Substitutions in a minibinder against FabZ

A glutamate set among nonpolar side chains is the most distinctive residue of this site on FabZ, the 3-hydroxyacyl-[acyl-carrier-protein] dehydratase of Francisella philomiragia subsp. philomiragia. All structures and binding effects described here come from computation rather than measurement.

Target sequence: MSQFDEKNKHIDVMGIRKILPHRYPFALLDKIVDWSIEDRTIVAHKNVTINEDFFNGHFPEFPVMPGVLIVEAMAQATAILGELMAETLFAHVVAKAGGGRRTFMLAGIDKVRVKRPVVPGDVLVIESRMVKQKNIICTAESVAKVDGQIVCSAELMAAYKDY

Starting binder, 93 residues: SETGEEKAFQEFFKKVADPFALMLFKYLGGYEQEMKDKWEAVKNEKDPEKRKKLFEELLADLEKALIKLGKSEFFIETFLRLMKIVYIIIFES

Co-folded model of the target and the binder:
Amino acid sequence: MSQFDEKNKHIDVMGIRKILPHRYPFALLDKIVDWSIEDRTIVAHKNVTINEDFFNGHFPEFPVMPGVLIVEAMAQATAILGELMAETLFAHVVAKAGGGRRTFMLAGIDKVRVKRPVVPGDVLVIESRMVKQKNIICTAESVAKVDGQIVCSAELMAAYKDY
Amino acid sequence: SETGEEKAFQEFFKKVADPFALMLFKYLGGYEQEMKDKWEAVKNEKDPEKRKKLFEELLADLEKALIKLGKSEFFIETFLRLMKIVYIIIFES
């Protein structure tokens, strides 16, 4: 039972809430603007605003988004892609689990490169692609961009759980 | 390939990962200082294999503390993932 139609490439925050269990203060993504099961890709946005709690004390004279949170946002975008692929490819497993359950779990992070600061007013554009899948293990390449420039890249490894 | 500017930003992000970890520890209530001390022990260990073992022990202790504090399963999972990312940025990137 698929809640998401690939013809509609946009998923708002309420749609994201149906896919991921993350809530305040760790719900980082504002929307999905593109995704493809065939290409195994997703594009997500995070608006970076001055009111973010992580700017308190980090740092008063130069507010900058922690690189750790940039990577976490990349992981969340990748997890959404994994769940969308699972709904299409493993619909009977997801339905059996009773809805709202996560079936895609991050297992590893590698090759993290943080290249540029991200500041209030930026829109973080996250692009993830599943580049390898063997059984329940997936590898994704993820990049985050601001104004078309890569600010962070990483390789993410994950597994489908309760499969 | 990396430019000199990119290398400078990488080093900056390594330096700020520790303050981020300390900010996370504020969610630990009465466990905050204990976990700060254990994190300091991880950072001071120079042997990569011993450091990784200390870090895994810290992750287990963080999980137990967060359960006792009544945090949700997804909060705990994300908290631990954030700490793993901190470790990777500081020691493995």
């Amino acid at each position: 039972m698929s809640q998401f139609d690939e013809k509609n490439k946009h998923i708002d925050v309420m749609g994201i809430r149906k896919i991921l269990p993350h809530r305040y203060p760790f719900a980082l993504l504002d929307k999905i603007v593109d995704w493809s099961i065939e290409d195994r890709t997703i594009v997500a946005h995070k608006n970076v605003t001055i009111n973010e709690d992580f700017f308190n004390g980090h740092f008063p004279e130069f507010p900058v988004m922690p690189g750790v949170l940039i990577v976490e946002a990349m992981a969340q975008a990748t997890a959404i892609l994994g769940e969308l692929m699972a709904e299409t490819l493993f619909a009977h497993v997801v339905a059996k689990a009773g809805g709202g359950r996560r079936t895609f779990m991050l297992a590893g992070i590698d090759k993290v490169r943080v290249k540029r600061p991200v500041v209030p007013g930026d829109v973080l554009v996250i692009e993830s692609r599943m580049v390898k899948q063997k059984n329940i293990i997936c590898t994704a390449e993820s990049v985050a961009k601001v104004d078309g420039q890569i600010v962070c890249s990483a390789e993410l490894m994950a597994a489908y759980k309760d499969y | 390939s990396e430019t000199g500017e990119e290398k400078a930003f990488q080093e900056f992000f390594k330096k700020v990962a520790d303050p981020f970890a300390l900010m996370l520890f504020k969610y630990l209530g009465g466990y905050e200082q204990e976990m700060k001390d254990k994190w300091e022990a991880v950072k001071n260990e120079k042997d990569p294999e011993k450091r990784k073992k200390l870090f895994e022990e810290l992750l287990a202790d963080l999980e137990k503390a967060l359960i006792k504090l009544g945090k949700s399963e997804f909060f705990i999972e994300t908290f631990l993932r954030l700490m793993k990312i901190v470790y990777i940025i500081i020691f493995e990137s």

The glutamate is the target's E72, which forms a salt bridge with binder R81. Helix 4 of the binder lies across this region, while helix 1 runs past the target's H58, F59 and the loop from V114 to P117. Each trial makes one substitution in the best design so far, called the template.

Trial 1. V86I enlarges a helix 4 valine that rests against the target's V68. Compared with the template, it is predicted to bind worse and is set aside. The isoleucine still meets V68, and binder E77 gains contact with the target's M105. These contacts do not explain the decline, although there may be little room for an extra methyl group.

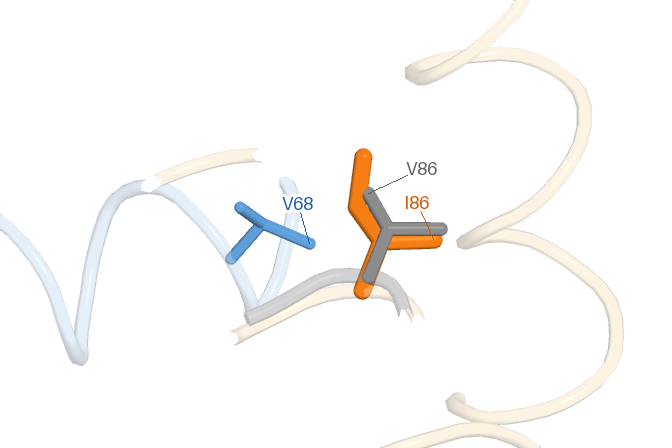
V86I beside target V68, with the old side chain gray, the new one orange and the target blue. In every panel, a dashed line is a polar contact in that particular model; some don't hold up in repeat predictions, and the text doesn't count them.

Trial 2. V16I makes the same exchange in helix 1, where the valine touches the target's H58 and F59. Introduced into this binder, it is neutral for predicted binding, so valine stays. Isoleucine keeps the same partners, suggesting that either branched side chain covers these rings adequately.

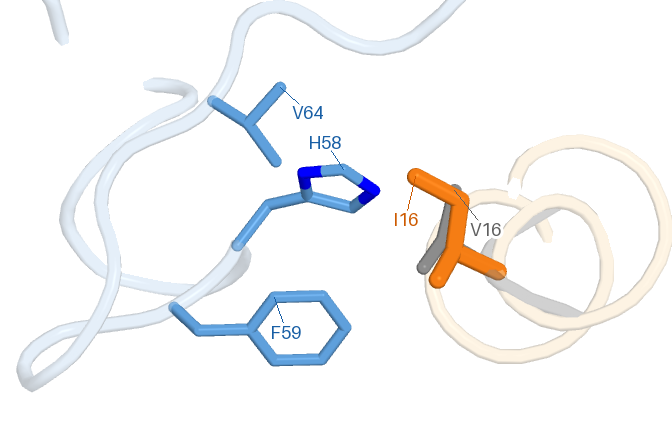
V16I with target H58, F59 and V64.

Trial 3. P19A replaces a helix 1 proline that lies against the target's F59. The computed call is better, and this design becomes the template. Alanine retains F59, touches H58 and forms a backbone hydrogen bond to it, while binder V16 shifts from H58 toward the target's V64 and P66. Proline lacks an amide hydrogen and constrains the backbone, so its removal may let the helix settle more favorably.

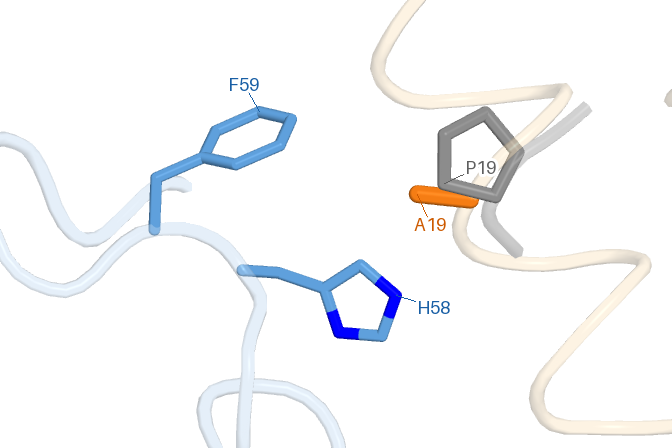
P19A with target H58 and F59.

Trial 4. F13L removes a helix 1 ring that spans the target's V114, K115, R116 and P117. Predicted binding is equivalent to that of the template, which is retained. Leucine reaches only V114, and binder A19 loses its hydrogen bond. However, binder F9 picks up the target's K115 and R116, which may compensate.

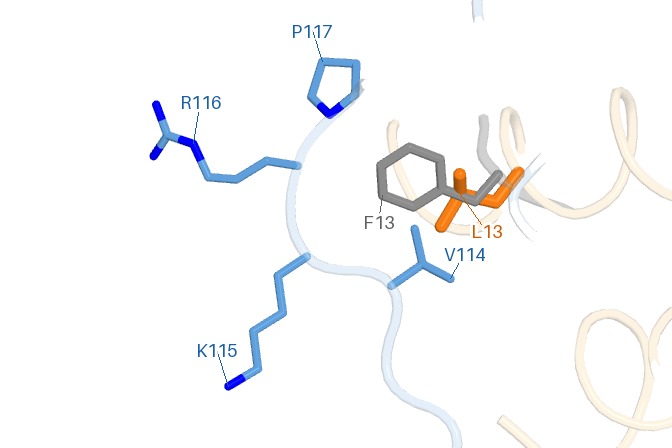
F13L with target V114, K115, R116 and P117.

Trial 5. E6Y exchanges a helix 1 glutamate that only grazes the target's R113 and K115. The substitution makes no appreciable difference to modelled binding and is not kept. Tyrosine leans on K115, but contact with a flexible lysine at the edge of the site is probably worth little.

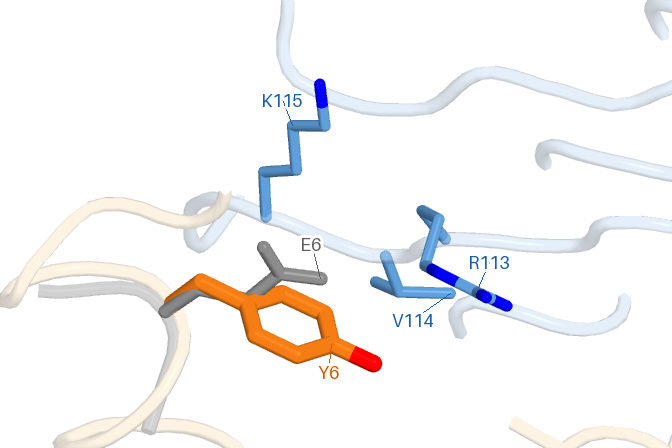
E6Y with target R113, V114 and K115.

Trial 6. K15R alters a helix 1 lysine in marginal contact with the target's F59. The prediction is a tie, and lysine remains. Arginine preserves the charge and finds no lasting partner on the target, consistent with a position that contributes little.

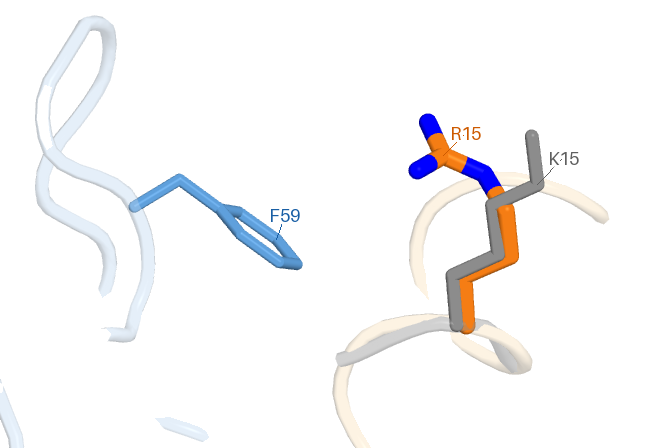
K15R near target F59.

Trial 7. A19G strips the methyl group from the alanine that touches the target's H58 and F59. Against the template, computed binding is about the same, and alanine stays. Glycine loses the packing but keeps the backbone hydrogen bond to H58. The earlier gain therefore seems to owe more to removing proline than to alanine's side chain.

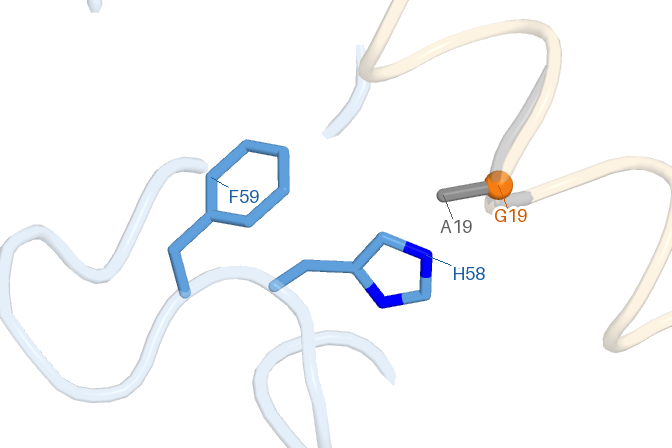
A19G with target H58 and F59.

Trial 8. E2I replaces a glutamate at the start of helix 1 that has no persistent target contact in the template. In this binder it is predicted to be neutral, and it is not adopted. Isoleucine also fails to engage the target, so its hydrophobic surface presumably has nothing to bury against.

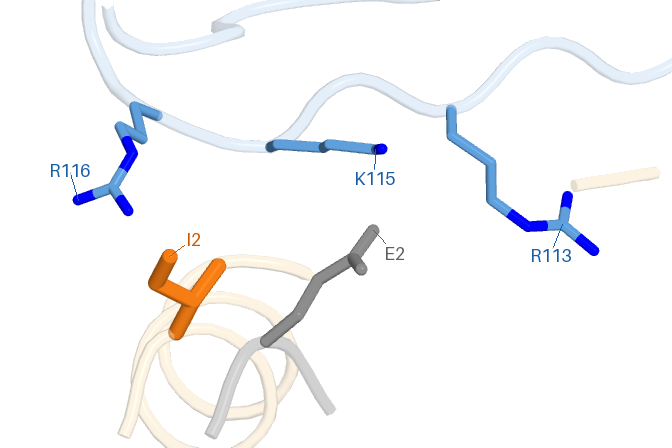
E2I with target R113, K115 and R116.

Trial 9. F75M changes a helix 4 phenylalanine that sits against the target's F26. The modelled verdict is no real difference, leaving the template unchanged. Methionine maintains the contact and binder F79 joins it, while binder A19 loses its hydrogen bond. A flexible nonpolar chain apparently serves F26 about as well as a ring.

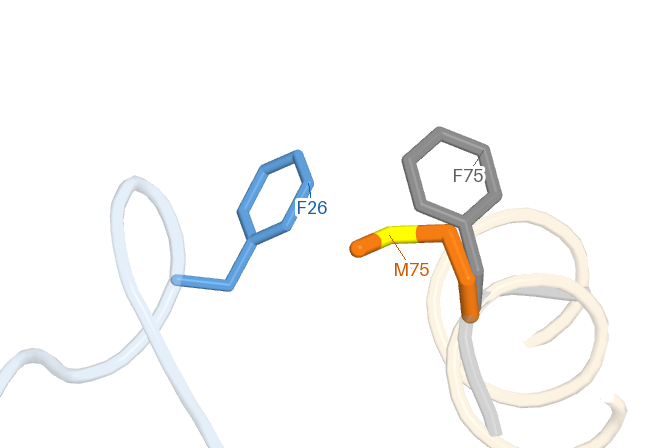
F75M against target F26.

Trial 10. E6Q neutralizes the glutamate at the fringe of the target's R113 and K115. It is predicted to match the template and is not carried forward. Glutamine makes no stable contact. Together with the tyrosine result, this suggests that a negative charge here matters little, despite the basic neighbors.

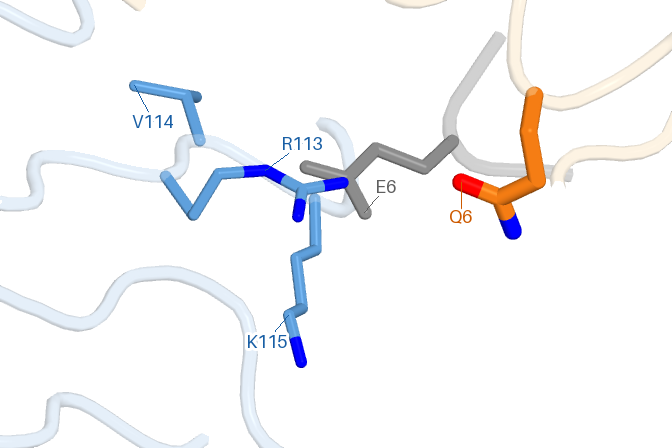
E6Q with target R113, V114 and K115.

Trial 11. E5K reverses the charge of a helix 1 glutamate that forms a salt bridge with the target's R116. The change is neutral for expected binding, so glutamate stays. Lysine loses the bridge and finds no replacement. Exposed ion pairs compete with water and often contribute little, which may be the case here.

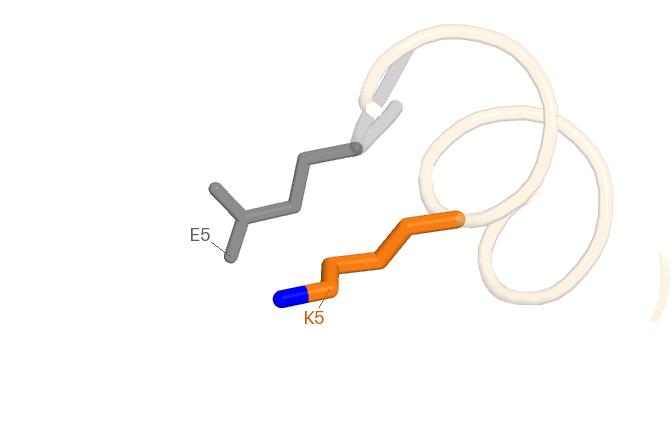
E5K, with the old binder laid onto the new pose and no target residue close enough to draw.

Trial 12. A19T puts a branched, polar residue in place of the alanine beside the target's H58 and F59. The computed call is level, and alanine is retained. Threonine touches F59 but lacks the backbone hydrogen bond to H58. That bond thus appears dispensable, and what alanine, glycine and threonine share is being fairly small and free of proline's ring.

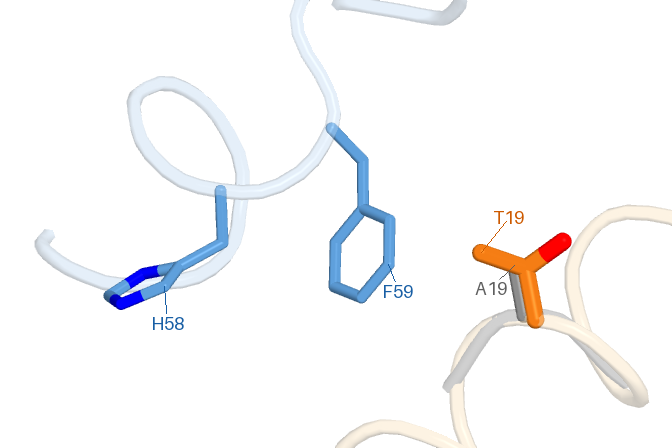
A19T with target H58 and F59.

Trial 13. F74W enlarges a helix 4 ring that contacts the target's P21 and H22. Relative to the template, predicted binding is better, and the substitution is carried forward alongside P19A. Tryptophan keeps both partners and extends to R23 and F26. In addition, binder L24 meets target F26, binder Y27 meets target P25, and binder T78 hydrogen-bonds to target H22. The broader indole probably covers this loop more fully and helps seat both helices against it.

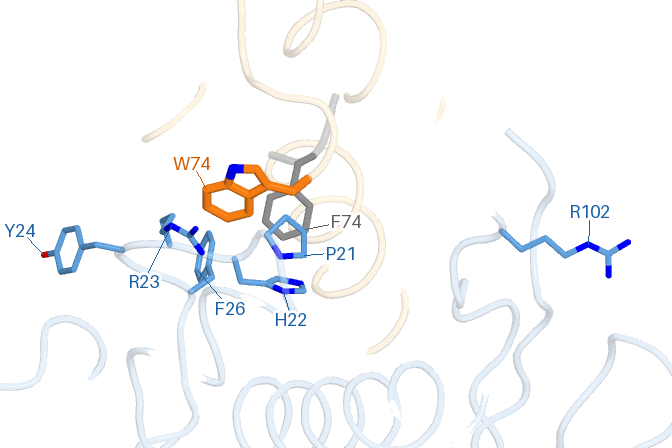
F74W with target P21, H22, R23, Y24, F26 and R102.

Trial 14. F20W makes the same enlargement in helix 1, where phenylalanine lies on the target's P66, V68 and L69. Here the modelled effect on binding is neutral, and phenylalanine stays. Tryptophan keeps these partners and adds H58, but binder L24 loses the target's F26. The gain and the loss may cancel.

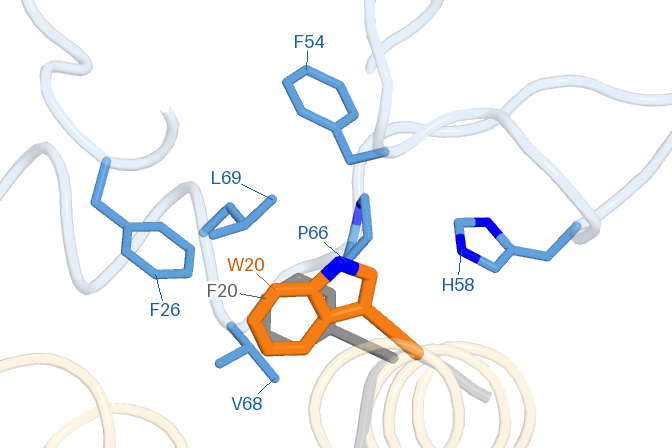
F20W with target F26, F54, H58, P66, V68 and L69.

Trial 15. F13N puts a small polar residue in place of the ring along the target's V114 to P117. The prediction shows no real difference, and the template stands. Asparagine touches V114 and hydrogen-bonds to its backbone, while binder I89 loses that residue. Binder F9 gains the target's V114, K115 and R116, again plausibly covering for the missing ring.

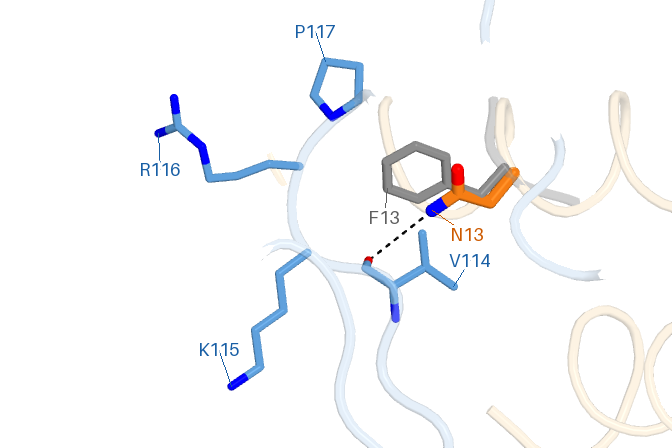
F13N with target V114, K115, R116 and P117.

Trial 16. I85E introduces a charge in helix 4, where isoleucine nestles among the target's V68, V71 and I109. Compared with the template, it is predicted to bind far worse and is discarded. Glutamate keeps the same neighbors, but its carboxylate lies close to the target's E72. Burying a charge among nonpolar groups, next to a like charge, is the likely cost.

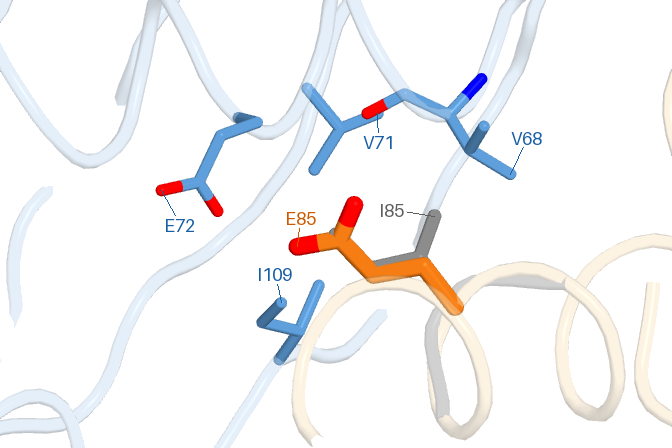
I85E with target V68, V71, E72 and I109.

Trial 17. F13M offers a flexible nonpolar chain in place of the phenylalanine on the target's V114 to P117. Introduced into the template, it leaves computed binding about the same and is not kept. Methionine contacts V64 and V114, and binder F9 once more takes up K115 and R116. As with leucine and asparagine, this neighbor seems to compensate.

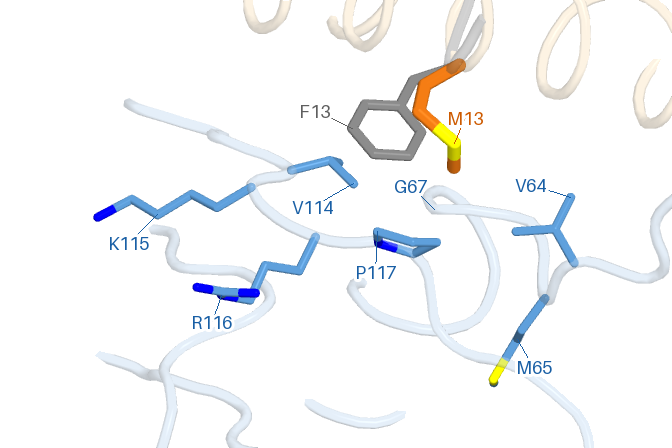
F13M with target V64, M65, G67 and V114 through P117.

The best design overall carries P19A and F74W. It is predicted to bind far better than the starting design, and its interface is modelled with confidence.

Final binder: SETGEEKAFQEFFKKVADAFALMLFKYLGGYEQEMKDKWEAVKNEKDPEKRKKLFEELLADLEKALIKLGKSEWFIETFLRLMKIVYIIIFES

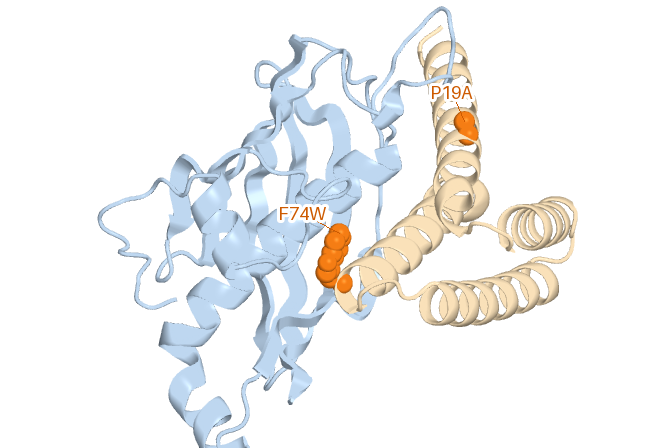
The final complex, with the target pale blue, the binder pale orange and the side chains that differ from the start as orange spheres.

The predictions favor a largely nonpolar interface shared by helices 1 and 4. Binder position 85 is best kept hydrophobic against the target's V68, V71 and I109, and position 74 favors a broad tryptophan over the target's P21, H22, R23 and F26. Position 19 favors a small residue other than proline beside the target's H58. Binder positions 16, 20 and 75 accept either of the nonpolar side chains tried at each, while position 86 prefers valine to isoleucine. Binder L82 and I89 also cover the target's V68, and binder R81 pairs with its E72, but none of these was varied.

Position 13 is tolerant, at least with binder F9 nearby, and the substitutions at peripheral positions 2, 5, 6 and 15 bring no predicted gain. Above all, the predictions argue against placing an acidic side chain in the hydrophobic patch beside the target's E72.